# Mutating a nanobody against the quinol monooxygenase YgiN

The starting design was a 122-residue nanobody (VHH) modelled on a helical face of YgiN from Bacteroidota and the loop beside it. Structures and outcomes here were all computed, so each verdict on binding is a prediction drawn from a modelled interface.

Target sequence: MHIYLTAFIKAAPGKEAALKDFLLNMVSESKKEAACLRYDLQEEVGQPGSFIFHELWESEEGLTAHNSTPHIKAFAAEAPNLLGAPVQIIKGHLVTK

Starting nanobody: DVQLVESGGGSVQAGGSLRLSCAASGRTFILNAMAWFRQAPGKEREFVVAINLQNGITSYADSVKGRFTISVDNAKDTVYLQMNSLKPEDTAVYYCAAGLFFDGPREEYDYWGLGTQVTVSS

Structure prediction before any mutation:
Amino acid sequence: MHIYLTAFIKAAPGKEAALKDFLLNMVSESKKEAACLRYDLQEEVGQPGSFIFHELWESEEGLTAHNSTPHIKAFAAEAPNLLGAPVQIIKGHLVTK
Amino acid sequence: DVQLVESGGGSVQAGGSLRLSCAASGRTFILNAMAWFRQAPGKEREFVVAINLQNGITSYADSVKGRFTISVDNAKDTVYLQMNSLKPEDTAVYYCAAGLFFDGPREEYDYWGLGTQVTVSS
Repeated sequence: MHIYLTAFIKAAPGKEAALKDFLLNMVSESKKEAACLRYDLQEEVGQPGSFIFHELWESEEGLTAHNSTPHIKAFAAEAPNLLGAPVQIIKGHLVTK
Repeated sequence: DVQLVESGGGSVQAGGSLRLSCAASGRTFILNAMAWFRQAPGKEREFVVAINLQNGITSYADSVKGRFTISVDNAKDTVYLQMNSLKPEDTAVYYCAAGLFFDGPREEYDYWGLGTQVTVSS
């Protein structure tokens, strides 16, 4: 069962560029995972430092493995220094056919 | 620096109550999830309860539903576990944990306290 995931990540004031660089590296590493079918990073129009992920995972097992990778663990370690708000994560299943 | 410090453990008779506290520092509440796990002697650390810090949704292990309640005091950066109707099988070291992902397995939690002992006697 494919898992669609949308995440919202907001930088702390003054951390916008540092967060963007970190997330771009995270995109590069995540795309190497076999279960990763999509890993698109967007920045909200008019809101520097407000980022949106659109992800697609082959399975729940693949997403669970992703969450424990070194690049995600590195993000968890940097989150207190880079983020201005808690990460919002929404998992979904496709309902269109 | 994220740090989690548990307190409130102790010994109690079956049927009694205890309240555990987890004091968080280092902007821990920027993470999405806080949880309690426990480890009895000779067993693996097992899930007890988690709370999503964004929306307040909770998830409880079946063995503690109706007896344990998680709560958060954002002003004090503290998570509580109210444990009622305690049973001998609740005896364990209780650990506070924090991570990015709500309701995930143990491996998805990034920060852990050192634990507090709870002993329930017959």

Residues are numbered sequentially along each chain, without an antibody numbering scheme.

CDR3 covered the target's helices. Its L100 rested on the target's F75 and A76, F101 on N67, I72 and I89, and P105 on T64. D110 formed a salt bridge with the target's K73, while E108 hydrogen-bonded to N67, the backbone of E107 to K73, and Y111 to the backbone of A76.

In CDR1, R27 hydrogen-bonded to the target's backbone at P80 and L83, and I30 lay against P80, L83, G84 and A85. Framework V2 also met the target's P80, and Q54 in CDR2 met P86. This design was the first lead, and each variant was built on the current lead and compared with it.

## R27→F + I30→Y + Q54→D

This variant ranked far lower, and the model could not place it reliably. Phenylalanine cannot donate R27's hydrogen bonds to the target's backbone, tyrosine is bulkier than I30, and aspartate brings a charge to the position beside the target's P86. Any of these could have mattered.

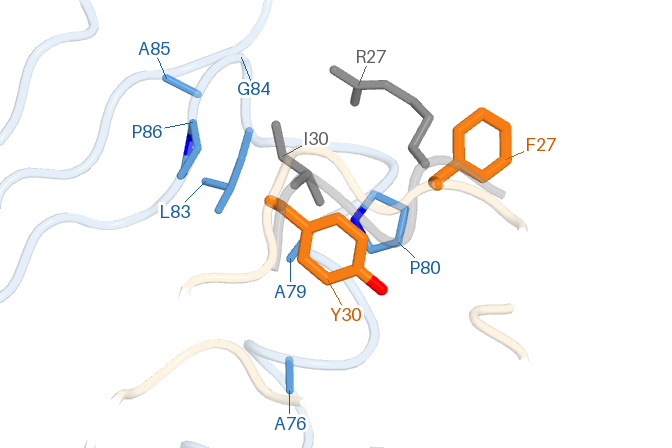
I30→Y and R27→F near the target's P80, L83 and A85, with old side chains in gray, new ones in orange and target residues in blue. Here and below, any dashes link polar atoms that lie close in one sampled model; only those that persist from model to model count as bonds in the text.

## I30→A + N32→D + E108→K

Predicted affinity was much lower, with no dependable binding position. Alanine removed most of the side chain that covered the target's P80 and following loop. N32, which had grazed the target's V87, became charged, and the hydrogen-bond partner of the target's N67 reversed its charge. Their separate effects were unknown.

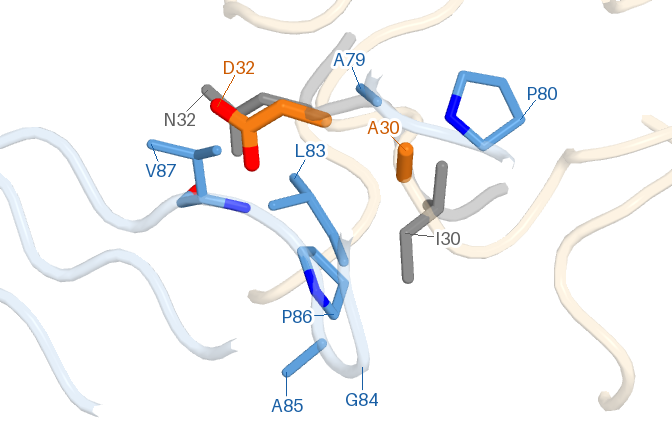
I30→A and N32→D, laid onto the earlier design's pose, near the target's P80, L83 and V87.

## Q54→M + L100→P + D110→E

The result was a large predicted loss and an uncertain pose. Proline restricts the backbone and cannot reproduce leucine's reach toward the target's F75 and A76. Glutamate kept the charge that paired with the target's K73 but lengthened the side chain, while methionine removed the amide near P86.

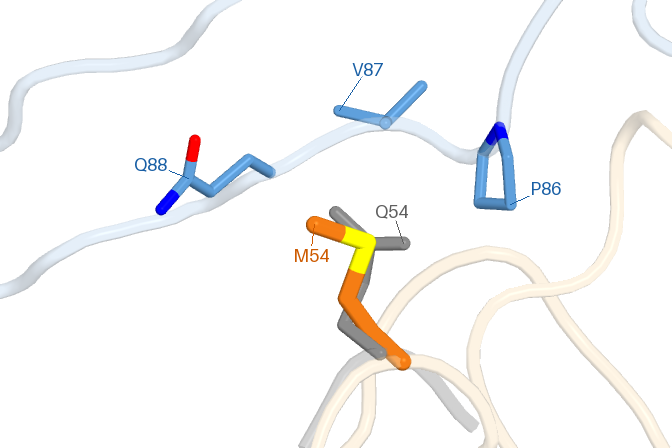
Q54→M, laid onto the earlier design's pose, beside the target's P86, V87 and Q88.

## I30→W + F101→N + D110→K

By the model, this variant was far less likely to bind, and it found no convincing placement. Tryptophan added bulk in CDR1, and asparagine replaced the ring that had met the target's I72 and I89. Lysine would be expected to repel the target's K73, which D110 had attracted.

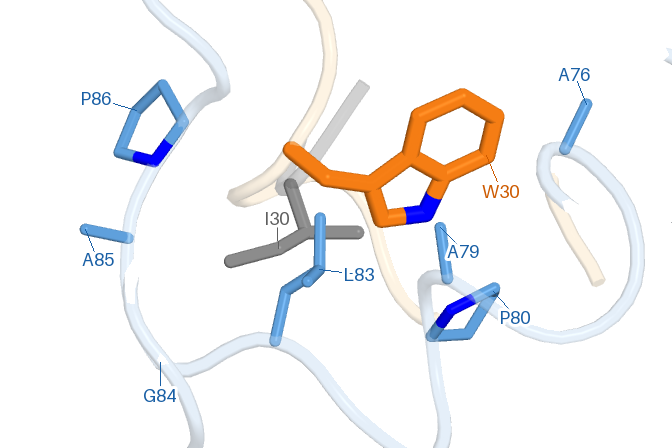
I30→W near the target's A79, P80, L83 and A85.

## I57→S + P105→I + E108→I

This combination ranked higher and became the current lead. Position 57 in CDR2 had no stable contact before or after, and I105 met the target's T64 as proline had. I108 stayed against the target's N67 without glutamate's hydrogen bond.

Elsewhere, D103 gained a hydrogen bond to the target's T64, while D110 and Y111 lost their packing and hydrogen bond, respectively, with A76. Removing a charge from the interface may have helped, since burying one means stripping away its water, but no mutation was isolated.

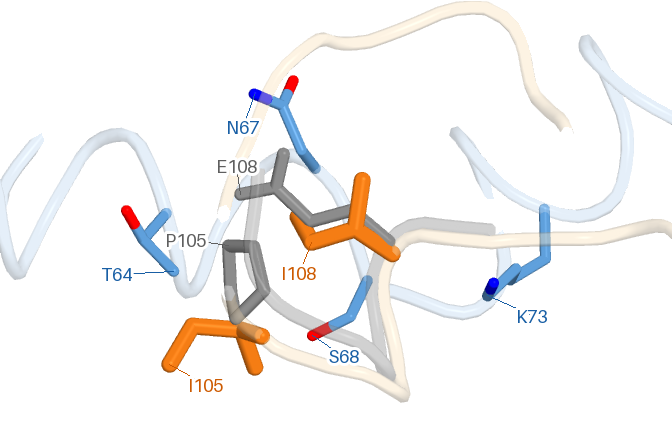
E108→I and P105→I beside the target's T64, N67, S68 and K73.

## Y109→H

A large predicted loss followed this single CDR3 mutation. Tyrosine had only brushed the target's K73, and histidine made no lasting contact. Yet D103 and I105 both lost the target's T64, and E107 lost its bond to K73, despite new contacts from I30, F101 and Y111. The tyrosine may have supported the shape of CDR3.

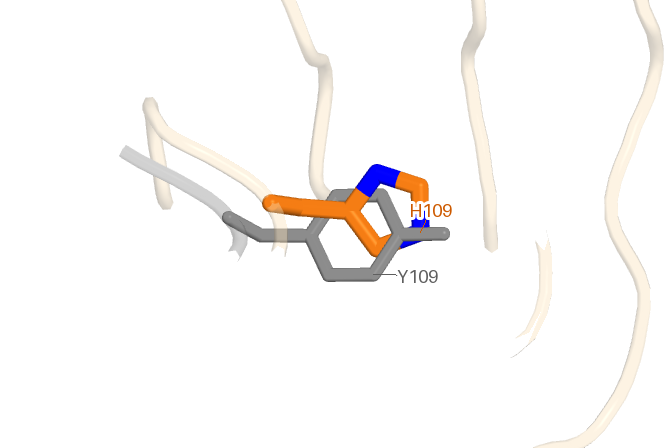
Y109→H, with no target residue close enough to be drawn.

## N32→P + F101→L + Y111→D

Predicted affinity was lower. In the current lead, N32 hydrogen-bonded to the backbone of the target's V87, which proline could not do. L101 reached the target's L63 and N67 but left I72 and I89, and D111 lost tyrosine's light touch on A76 and P80. I30 replaced F29 against the target's L83 and A85. The lost bond and smaller hydrophobic anchor were both plausible causes.

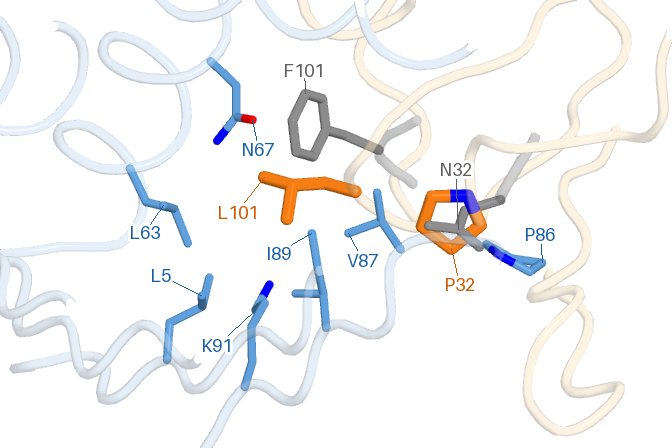
F101→L and N32→P near the target's L63, N67, V87 and I89.

## I108→D

This variant was markedly inferior by the score. Aspartate still met the target's N67 and added a hydrogen bond to S68, but D103 lost its bond to T64. Because this mutation stood alone, it suggested that a nonpolar side chain suited position 108 better than an acid, even one with a bonding partner.

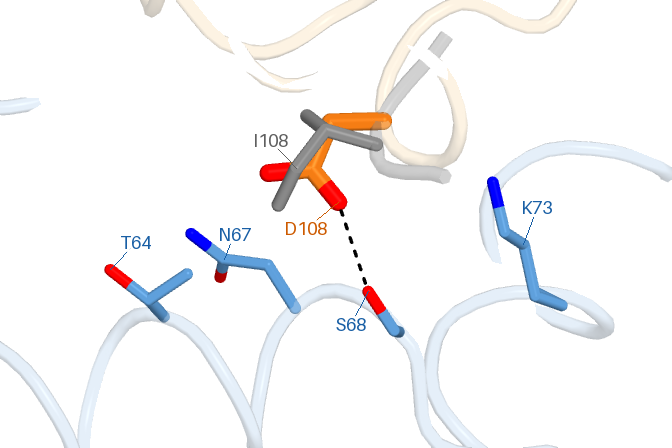
I108→D beside the target's T64, N67, S68 and K73.

## R27→K + D103→V + Y109→K

The variant ranked much lower. K27 preserved arginine's contacts with the target's P80, and K109 had no stable partner. V103 escaped the nearby like charge of the target's E60 and settled against L63 and I89, but gave up the hydrogen bond to T64.

The nanobody shifted, and L100, F101 and I105 left the target's F75, N67 and T64, respectively. The new hydrophobic contacts apparently did not compensate.

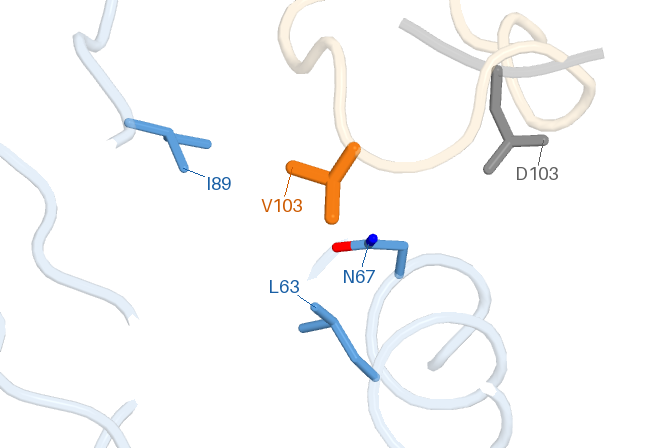
D103→V, with the old binder laid onto the new pose, near the target's L63, N67 and I89.

## I30→R + F101→T

Predicted affinity fell sharply, and the pose was unresolved. In the current lead, I30 lay on the target's A79 and P80, and F101 on N67, I72 and I89. One charged replacement and one small polar replacement probably matched these largely nonpolar surfaces poorly.

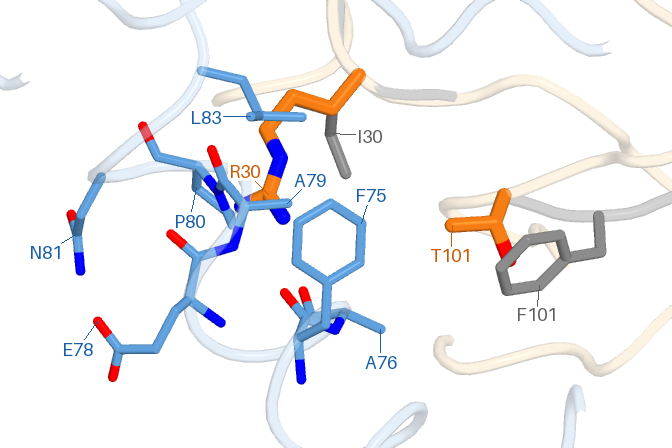
F101→T and I30→R, laid onto the earlier design's pose, with the target's F75, A76, A79 and P80.

## F101→Y + D110→S

The model judged this pair far less likely to bind. Y101 differed by just a hydroxyl, yet kept only the target's I89 from phenylalanine's partners. S110 lost the salt bridge to the target's K73 and merely skimmed A76. D103 exchanged the target's T64 for a salt bridge with K91, and E107 lost K73. Either mutation could have loosened the hold on the helices.

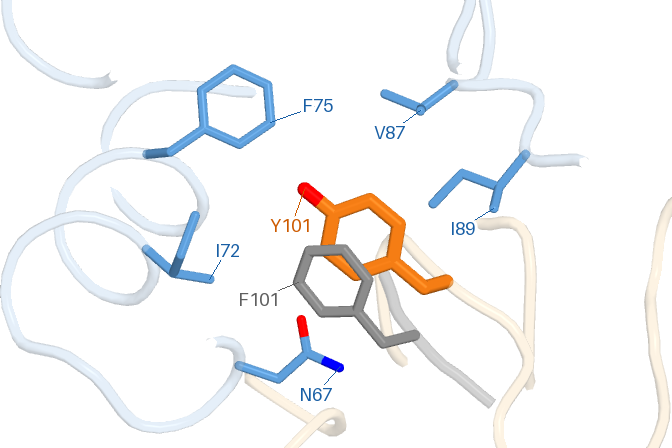
F101→Y near the target's N67, I72, F75 and I89.

## E107→W

Here too the predicted loss was large. E107 had bonded to the target's K73 through its backbone, which might seem to leave the side chain free to vary. However, W107 made no stable contact and the pose shifted, taking L100 off the target's F75, F101 off I72 and I105 off T64. The bulky ring or missing charge may have changed how CDR3 sat.

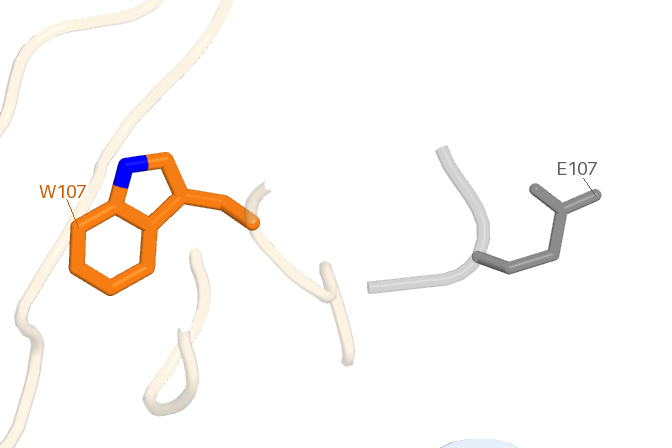
E107→W, with the old binder laid onto the new pose and no target residue close enough to be drawn.

## F29→V + D110→Y + Y111→A

This variant ranked far below the current lead. F29 had covered the target's L83, G84 and A85, whereas the shorter valine only grazed that loop. Y110 traded the salt bridge with the target's K73 for contact with P80, and A111 had no stable contact. The nanobody moved, and F101 lost the target's N67 and I72, so both CDR1 and CDR3 were affected.

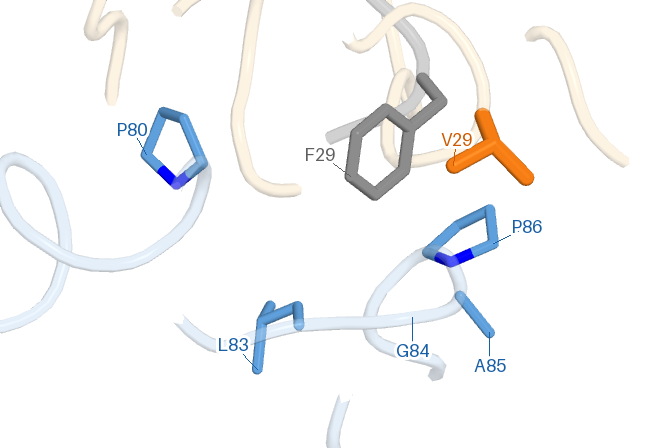
F29→V near the target's L83, G84, A85 and P86.

## I30→L + N32→E + F101→L

The variant was far inferior by the score, with no trustworthy pose. Both leucines kept hydrophobic character but changed shape. Glutamate, unlike N32, has no side-chain donor to offer a backbone carbonyl, which may have cost the bond to the target's V87.

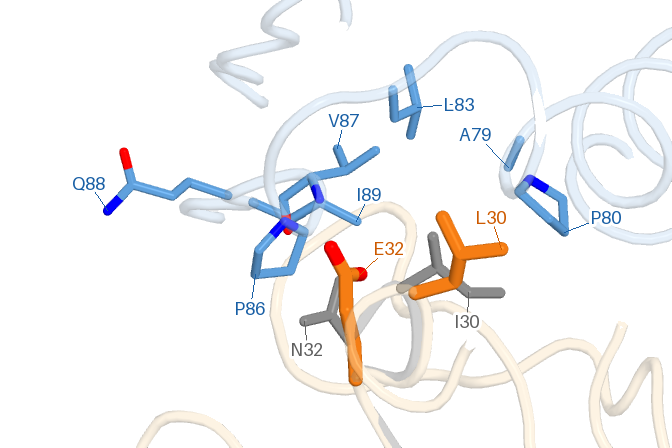
I30→L and N32→E, laid onto the earlier design's pose, near the target's A79, P80 and V87.

## G104→R

Predicted affinity was higher, and R104 was carried into the current lead. Neither glycine nor arginine held a contact with the target, so the contacts did not explain the gain. Replacing glycine can restrict a loop's flexibility, and arginine offsets some of CDR3's negative charge, but both explanations remained conjecture.

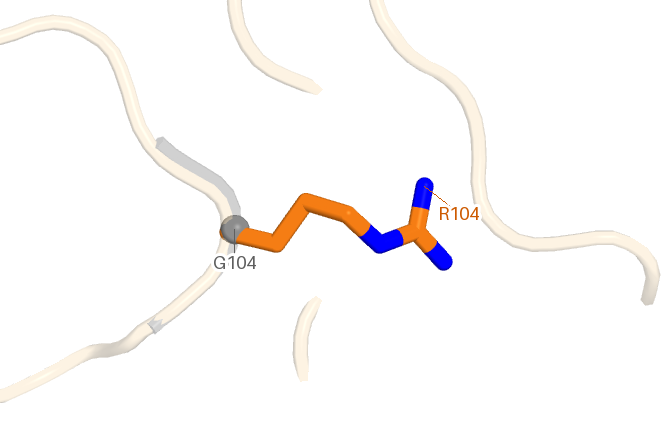
G104→R, with no target residue close enough to be drawn.

## N55→D + I105→P

This pair gave a predicted gain and was kept. Position 55 in CDR2 had no stable contact in either form, and the restored proline met the target's T64 just as isoleucine had. The contacts offered no explanation, and neither mutation could be credited alone. Isoleucine at 105 was evidently dispensable in this background.

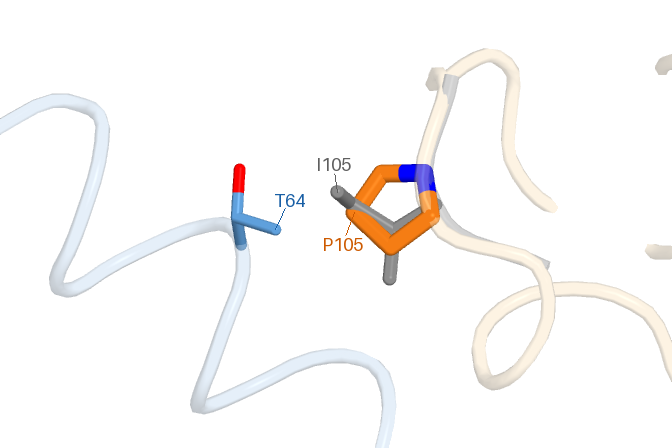
I105→P beside the target's T64.

## T28→A + I108→D

Predicted affinity dropped steeply. Position 28 in CDR1 had no stable contact either way. I108 had rested on the target's T64 and N67, and aspartate replaced that packing with a hydrogen bond to S68 and a salt bridge to K73. F29 also left the target's loop as I30 moved onto it. The result agreed with the earlier single mutation to aspartate, although A28 could have contributed.

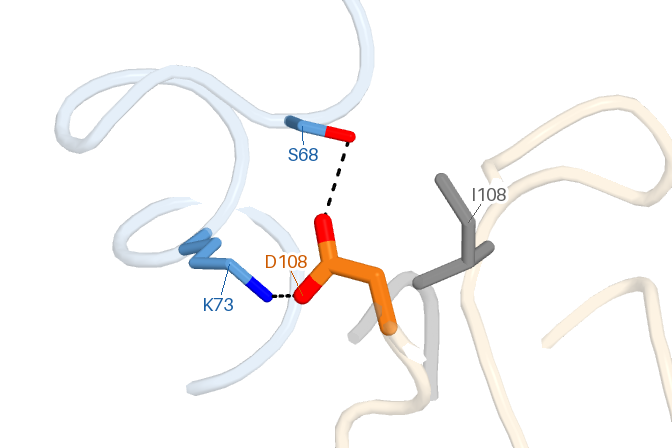
I108→D, with the old binder laid onto the new pose, beside the target's S68 and K73.

## L100→F

This mutation ranked much lower. Phenylalanine kept the target's F75 and A76 and reached A79 too, while Y111 regained its hydrogen bond to A76. These added contacts did not explain the loss. The rigid ring may simply have fitted the helix surface less comfortably than leucine.

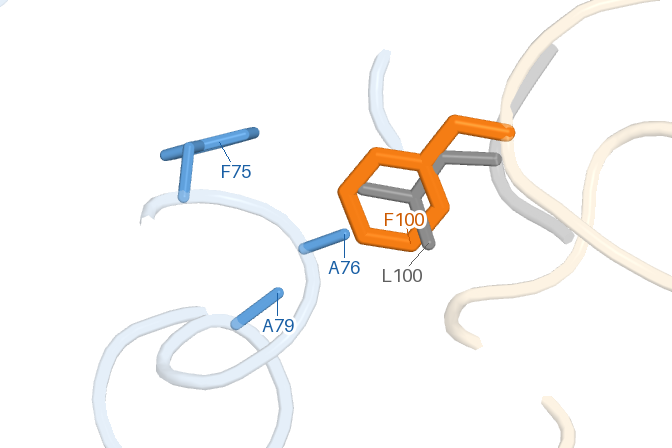
L100→F against the target's F75, A76 and A79.

## F29→L + I30→L

The model rated this variant less likely to bind. L29 gave up the target's L83, G84 and A85 and only brushed P86. L30 kept the target's A79 and P80 and spread onto L83 and A85, apparently without making up for the missing aromatic ring.

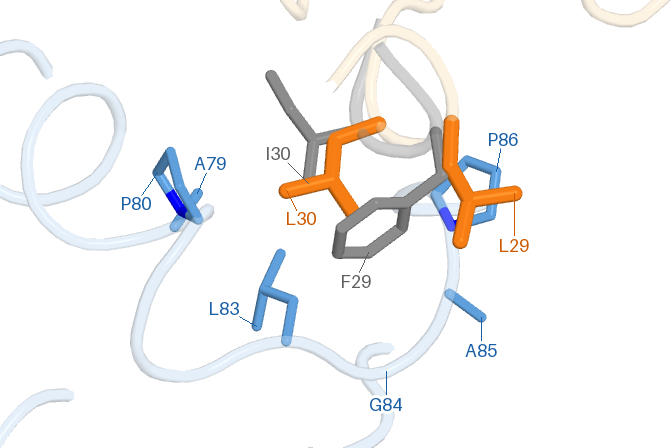
I30→L and F29→L along the target's A79, P80, L83 and A85.

## The resulting design

The best design carried N55→D + I57→S + G104→R + E108→I, with position 105 back at its original proline. It ranked far higher than the start, and its predicted interface was confident. Of the four changed residues, only I108 held stable contacts with the target.

Final nanobody: DVQLVESGGGSVQAGGSLRLSCAASGRTFILNAMAWFRQAPGKEREFVVAINLQDGSTSYADSVKGRFTISVDNAKDTVYLQMNSLKPEDTAVYYCAAGLFFDRPREIYDYWGLGTQVTVSS

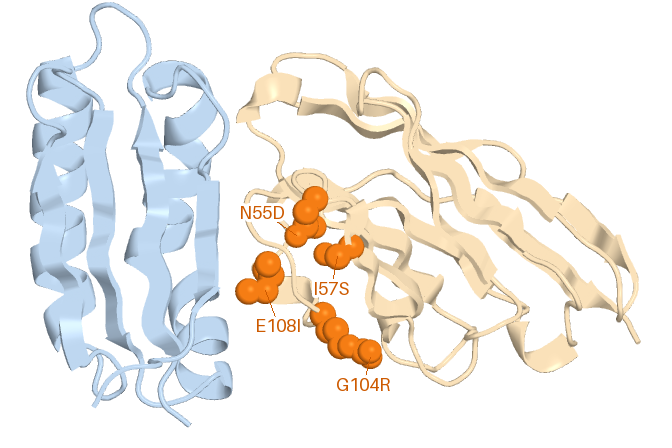
The whole final complex, with the target in pale blue, the binder in pale orange and the side chains that differ from the start as orange spheres.

## What the predictions favored against YgiN

On the target's helices, the predictions favored closely fitting nonpolar side chains from CDR3: L100 against F75 and A76, F101 against N67, I72 and I89, and I108 against T64 and N67. P105 also met the target's T64. Polar contacts completed this patch, with D103 bonding to the target's T64, and both D110 and the E107 backbone engaging K73.

In CDR1, the favored arrangement put aromatic F29 on the target's L83, G84 and A85, and branched I30 on A79 and P80. Hydrogen bonds from R27 and N32 reached the target's backbone at P80 and V87. Every variant that changed position 29, 30, 32, 101 or 110 ranked lower, though always with other mutations present, so their individual preferences were less certain.

Single mutations gave the clearest advice. The predictions favored arginine over glycine at 104, and disfavored phenylalanine at 100, tryptophan at 107, aspartate at 108 and histidine at 109. Overall, they favored preserving CDR3's fit on the helices over adding bulk or extra polar contacts.